# Nanobody edits at the surface of an Actinomadura DUF3024 protein

A tryptophan on a helix, flanked by acidic residues and a largely nonpolar strand, marked the site examined on the DUF3024 domain-containing protein from Actinomadura. All structures and binding effects described here came from computation, not experiment.

Target sequence: MGQTSLIRYRVRRAVQHRYLEWRALRNRDIVMAHLDALVPPLERRGWRCVKTYEPDVVPVRVPLLRIYGADIAMTLCVLAVPYGLWSYYEAARGRDAWFCPCGDAEWAAETVDEFLRERSSTR

Starting nanobody: EVKLVESGGGLVQPGGSLRLSCAASGFTSSIEYMGWYRQTPGKQRDLVADIRRSGRARYGDSVKGRFTISRDNTKNTVYLQMNSLKPEDTAVYYCAAWVRGLISNAYWGQGTQVTVSS

Here is the predicted structure of the unmutated complex.
């Protein structure tokens, strides 16, 4: 695979990512509802949540939920997926990664809890 | 090539039962979630049930207590036992498989029709 093919792949992915962000911004109420729903079950499991929904700086970004533990952190956003569905993504500087489906906040919180505890369990 | 092959749909009377199966092939990494969604004409797909690789399951509110999802990780196959079926359960049922990673990591089957009528 040549350098030109890698460049084309990176451009296509960047365009797709911006389109998904635009869709999330056009549907902020749905996106924020999915993030809001995640907060109580995460807090019950001992995680601290910080919402960054309204931008204090430009450019405007999709709503973010920052999740903190003692020595670990994770940031989630919500993006559209096919067939009218939504999913949580781990947000990382233009390389958002699918994490788990939306629609059941207790299930999603359990998934986050398991993931973060596995990442921190290198004691 | 990744494929999801559904089977087990059909026509059944109210109160009856059906068992759906979905065999996944062509995956090179572990499938994080497998599950079932359903769709009626003019509506979006709704979660029926899904199940993690660990075996933990969740259900849509309208099917809790009536449907049971299970999974055989050695065969990459997911099953949906549907009991006490109602006319409202009539839909096309789609198998889905989700792999954690970059954008667009969901895979879908072609769908199987379930019809519940007297």
């Amino acid at each position: 695979m040549g350098q030109t093919s890698l460049i084309r792949y990176r451009v296509r992915r960047a365009v797709q990512h911006r389109y998904l962000e635009w869709r999330a911004l056009r549907n902020r109420d749905i996106v924020m509802a999915h993030l809001d729903a995640l907060v109580p079950p995460l807090e019950r499991r001992g995680w601290r949540c910080v919402k960054t929904y309204e931008p204090d700086v430009v450019p405007v970004r999709v709503p973010l939920l920052r999740i903190y533990g003692a020595d670990i952190a994770m940031t989630l956003c919500v993006l559209a997926v096919p067939y009218g569905l939504w999913s949580y993504y781990e947000a990382a500087r233009g390389r958002d990664a699918w994490f788990c489906p939306c629609g059941d906040a207790e299930w999603a919180a359990e998934t986050v809890d398991e993931f973060l505890r596995e990442r921190s369990s290198t004691r | 090539e990744v494929k999801l092959v559904e089977s087990g749909g059909g026509l059944v009377q109210p109160g009856g039962s059906l068992r759906l199966s979905c065999a996944a092939s062509g995956f090179t990494s572990s499938i994080e979630y497998m599950g079932w969604y359903r769709q009626t004409p003019g509506k979006q797909r709704d979660l029926v049930a899904d199940i993690r690789r660990s075996g933990r399951a969740r259900y849509g509110d309208s099917v809790k207590g009536r449907f049971t999802i299970s999974r055989d990780n050695t065969k990459n196959t997911v099953y949906l036992q549907m009991n006490s079926l109602k006319p409202e359960d009539t839909a096309v049922y789609y198998c889905a498989a989700w792999v954690r990673g970059l954008i667009s990591n969901a895979y879908w089957g072609q769908g199987t029709q379930v019809t519940v009528s007297s």

Numbering ran sequentially along each chain, without an antibody scheme. Initially, the binder's CDR1 and CDR2 loops met that tryptophan, W107, while CDR3 reached target Q16, H17, Y89, W98 and F99. The framework covered target Y83 to L85.

## R56S

In this model, R56S appeared to leave binding no better or worse than at the start. In CDR2, arginine had rested against target W107 and formed a salt bridge with E110. Serine instead hydrogen-bonded to W107, which may have offset the loss. The starting design remained the running best.

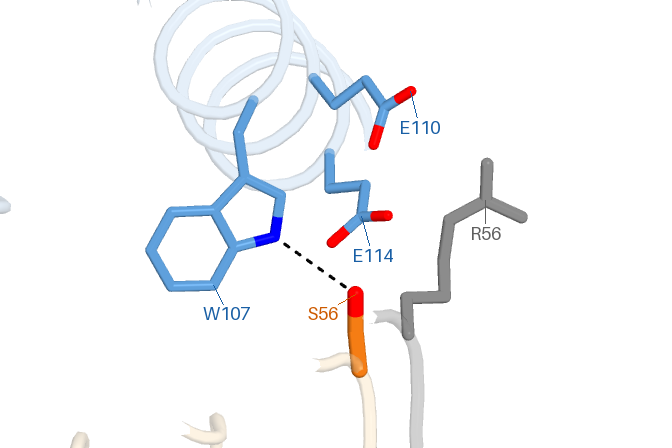
R56S near target W107, E110 and E114, with the old side chain gray, the new one orange and target residues blue. In every panel, a dashed line is a polar contact in that particular model; the text counts only contacts that most of the models share.

## D50S/G101Y

For D50S/G101Y, the predicted call was no difference. CDR2 position 50 only grazed target W107 with either side chain. In CDR3, tyrosine lost glycine's backbone hydrogen bond to target W98 and found no steady partner, while framework R45 gained a backbone bond to target Y83. Neither edit was kept.

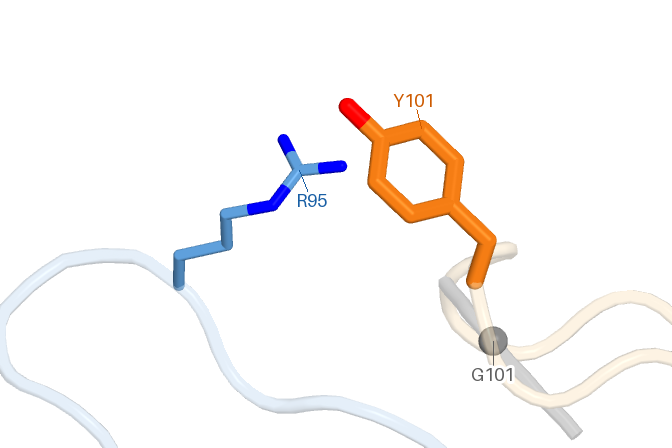
G101Y shown with target R95.

## D50V/A57I

Once D50V/A57I was introduced, modelled binding became neither tighter nor weaker. Valine brought a nonpolar side chain against target W107, whereas isoleucine, also in CDR2, lost alanine's marginal contact with that ring. The running best was unchanged.

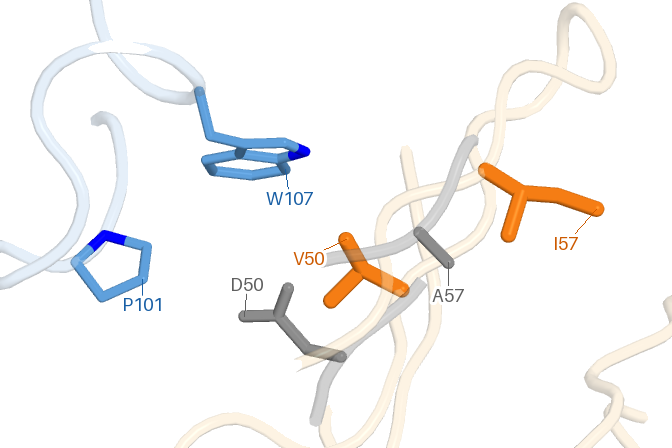
D50V/A57I beside target P101 and W107.

## S104N/N105G

In this model, S104N/N105G appeared to improve binding. In CDR3, asparagine preserved serine's hydrogen bond to target Q16. Position 105 stayed peripheral, brushing target W98 and now Y89, and binder I103 gained contact with target R13. Glycine's flexibility may have helped the loop settle, but neither edit was tested alone. This design became the running best.

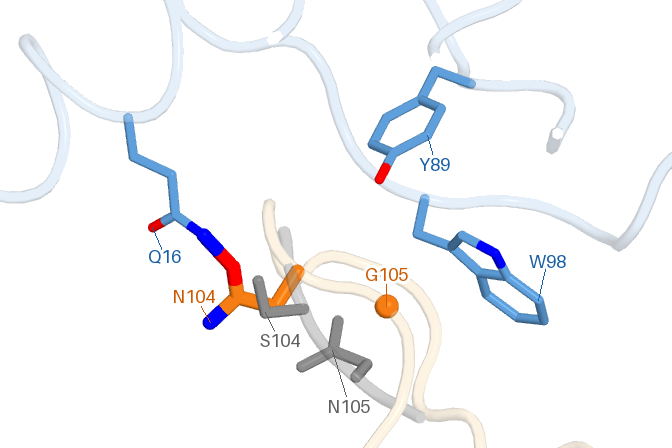
S104N/N105G with target Q16, Y89 and W98.

## R52K/R58Y

For R52K/R58Y, the computed call was better binding. Lysine in CDR2 retained arginine's contact with target W107, salt bridge to E110 and hydrogen bond to T111, but lost the E114 bridge and the bond to the W107 backbone. Tyrosine lay against target D104 and W107, giving up the salt bridge R58 had made to D104.

Binder W98 gained target V81 and L85, and binder E32 reached target W98, although binder G101 and L102 lost their backbone bonds to it. Added packing may have outweighed the polar losses. Both edits were carried forward.

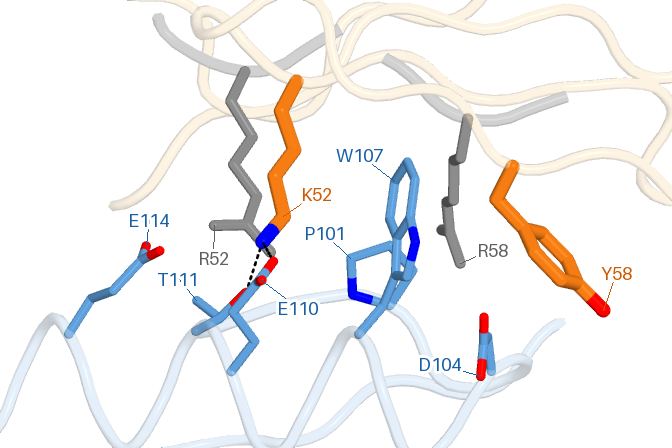
R52K/R58Y among target D104, W107, E110, T111 and E114.

## R100M/N104L

Once R100M/N104L was introduced, predicted binding weakened. Methionine in CDR3 still lay against target W98 and F99 but lacked arginine's hydrogen bond to the F99 backbone. Position 104 switched from target P82 to L20. Either change could have been responsible, and both were discarded.

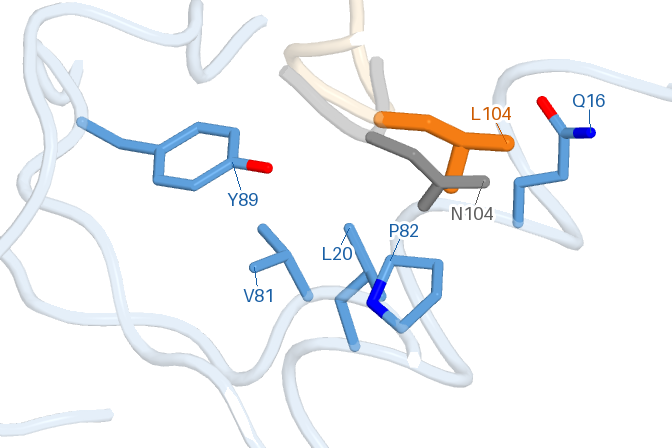
N104L near target Q16, L20 and P82.

## D50Q/A57I

In this model, D50Q/A57I appeared to impair binding. Glutamine made fuller contact with target W107 than aspartate had, while isoleucine again lost touch with it. Binder W98 lost target V81 and L85, suggesting an indirect cost. The pair was not retained.

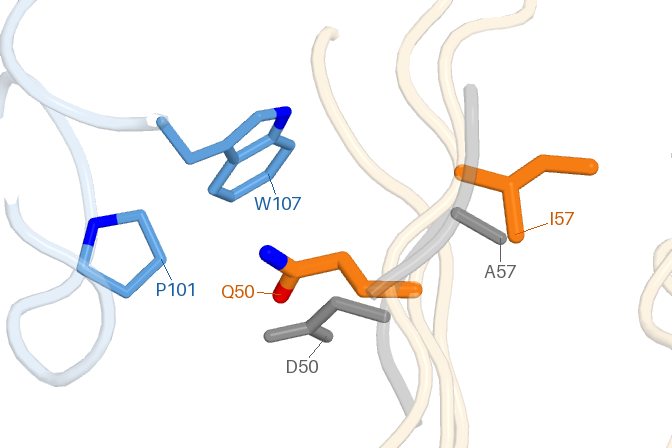
D50Q/A57I beside target P101 and W107.

## Y33R/D50E

For Y33R/D50E, the predicted call was worse binding. Arginine in CDR1 kept target P101 and the hydrogen bond to T111 but lost tyrosine's contacts with C100 and W107. Position 50 remained marginal, and binder K52 lost its salt bridge to target E110. A charge may have been ill suited to the nonpolar patch facing position 33, though the edits were not separated. Both were dropped.

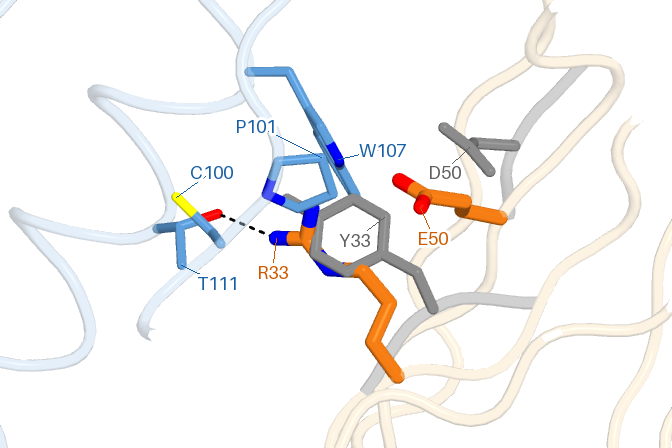
Y33R/D50E with target C100, P101, W107 and T111.

## Y58R/I103P

Once Y58R/I103P was introduced, the nanobody was expected to bind more weakly. Arginine kept target W107 but lost D104. In CDR3, isoleucine had rested against target Q16, H17 and L20 and made a backbone hydrogen bond to Y89. Proline, which has little reach and no backbone NH, only skimmed target R13 and Y89. The running best stood.

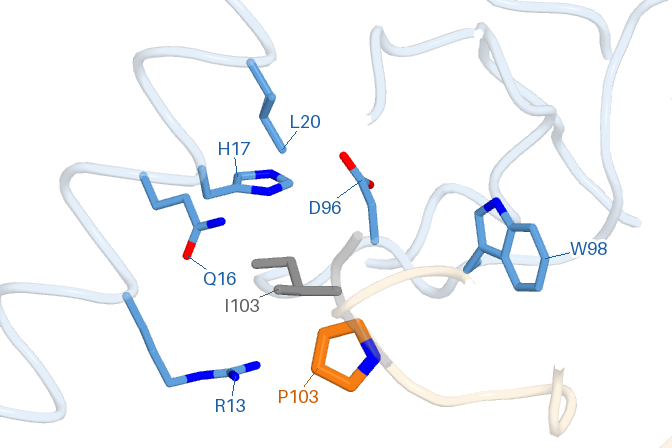
I103P near target R13, Q16, H17 and L20.

## V99I/G101M

In this model, V99I/G101M appeared to leave binding worse. CDR3 position 99 grazed target W98 before and after, and methionine lost glycine's faint contact with target R13. These local changes explained little, although farther away binder K52 lost its bridge to target E110 and binder W98 lost target L85. Neither edit was kept.

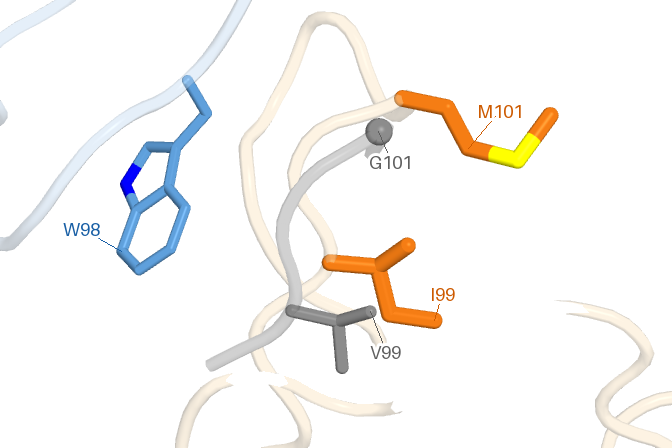
V99I/G101M shown with target W98.

## A57K/W98Y

For A57K/W98Y, the computed call was worse binding. Lysine, like alanine, scarcely reached target W107. Tyrosine in CDR3 retained target W98 and P101 but lost V81 and L85, suggesting that the smaller ring covered this hydrophobic surface less well. Binder G101 and L102 regained backbone bonds to target W98, but the design was set aside.

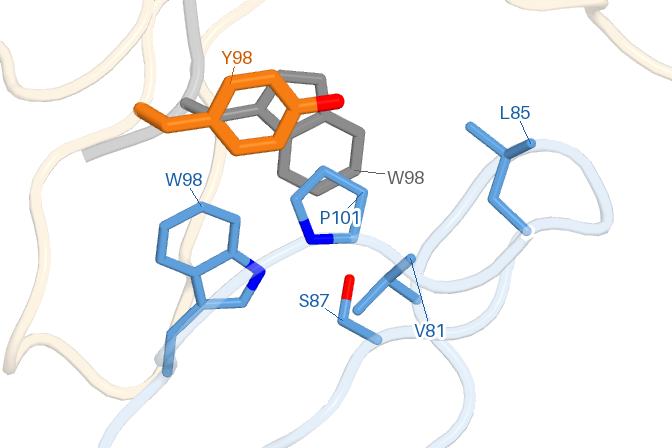
Binder edit W98Y among target V81, L85, W98 and P101.

## Y58R/R100S

Once Y58R/R100S was introduced, modelled binding became weaker. Position 58 again lost target D104. Serine only brushed target W98, giving up arginine's packing against W98 and F99 and its bond to the F99 backbone, presumably for lack of length. The pair was discarded.

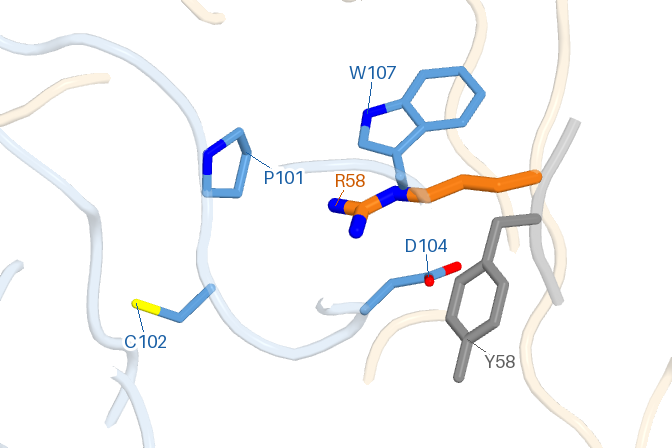
Y58R beside target P101, C102, D104 and W107.

## Y33I

In this model, Y33I appeared to make the nanobody far better at binding. Isoleucine kept tyrosine's contacts with target C100, P101 and W107 without the hydrogen bond to T111. Binder R56 gained a backbone hydrogen bond to target W107 and packing against E110, and framework Q44 reached target Y83.

As the only edit, Y33I accounted for the gain. A compact hydrophobic side chain plausibly fitted this patch better and let CDR2 sit closer. This design became the running best.

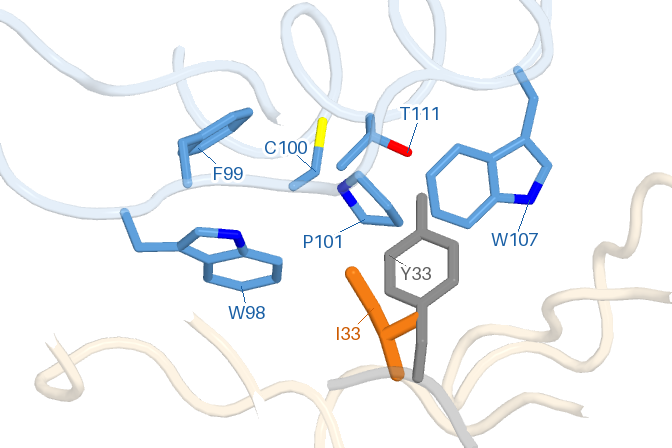
Y33I with target C100, P101, W107 and T111.

## L102F/G105L

For L102F/G105L, the predicted call was far worse binding. Both CDR3 positions had only grazed target W98. Phenylalanine now met target R13, H17 and R95, and leucine met V81 and P82. However, binder W98 lost target V81 and P101, and the backbone bond to target Y89 passed from binder I103 to N104. The added bulk may have displaced the loop, and neither edit was retained.

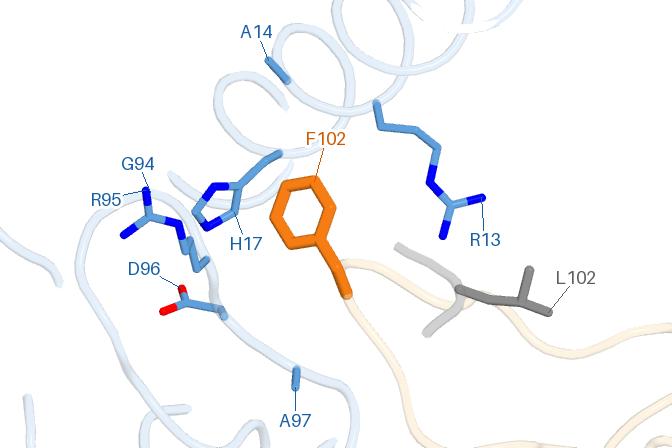
L102F near target R13, H17 and R95, with the old binder superimposed on the new pose.

## D50L/N104Y

Once D50L/N104Y was introduced, computed binding became much weaker. Leucine lay against target P101 and W107, where aspartate had made little contact. Position 104 left target P82 for L20 and Q16, hydrogen-bonding to the latter. Binder I33, Y58 and W98 lost target P101, G103 and V81, respectively, so the new contacts may have come at the expense of more useful ones. The running best stood.

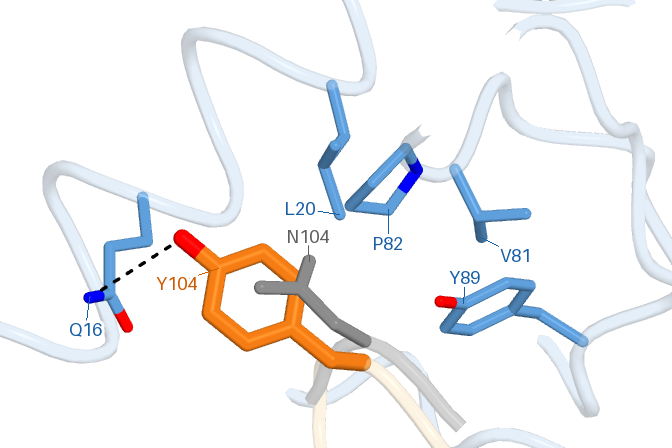
N104Y near target Q16, L20 and P82.

## K52H/I103Y

In this model, K52H/I103Y appeared to leave binding far worse. Histidine, shorter than lysine and usually neutral, lost the salt bridges to target E110 and E114 and the hydrogen bond to T111, although binder R56 picked up T111 and E114. Tyrosine kept target Q16 but lost H17, L20 and the backbone bond to Y89. Either loss could have contributed, and both edits were dropped.

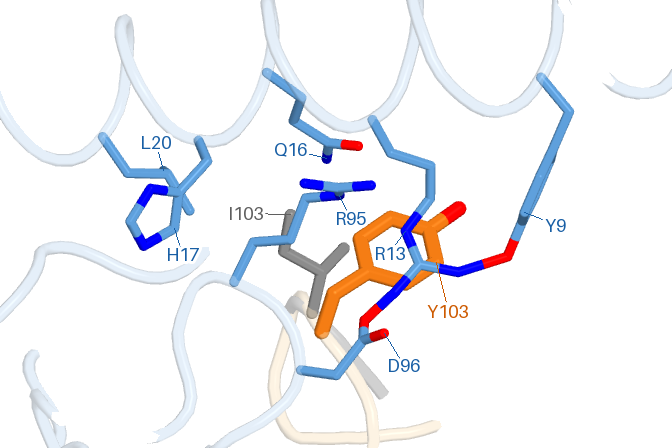
I103Y among target R13, Q16, H17 and L20.

## Y33I/R52K/R58Y/S104N/N105G

The best design overall carried Y33I/R52K/R58Y/S104N/N105G. It was predicted to bind far better than the start, and its interface was modelled with confidence.

Final nanobody: EVKLVESGGGLVQPGGSLRLSCAASGFTSSIEIMGWYRQTPGKQRDLVADIKRSGRAYYGDSVKGRFTISRDNTKNTVYLQMNSLKPEDTAVYYCAAWVRGLINGAYWGQGTQVTVSS

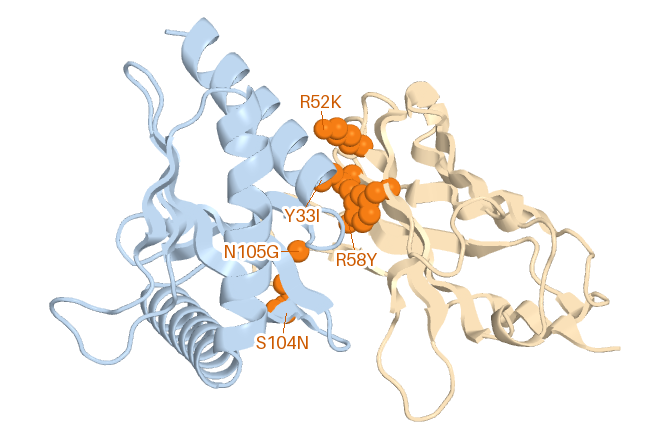
The final complex, with the target pale blue, the binder pale orange and side chains that differ from the start as orange spheres.

Around target W107, the predictions favored a compact hydrophobic residue at binder position 33, the only gain traced to a single edit. They also favored, as a pair, lysine at 52 facing target E110 and E114 and tyrosine at 58 over target D104 and W107. Binder position 56 tolerated serine in the starting design.

In CDR3, the favored designs kept a large aromatic at 98 against target V81, W98 and P101, arginine at 100 bonded to the target F99 backbone, and isoleucine at 103 against target Q16, H17 and L20. They paired a small polar asparagine at 104 with glycine at 105. Framework Y37, Q44, R45 and W108 covered target Y83 to L85 but were never varied.

On the evidence of paired edits, the predictions favored avoiding a charge at binder position 33, loss of the positive charge at 52, a smaller ring at 98 and extra bulk at 102 to 105. No design with an edit at 50, 57 or 101 improved predicted binding.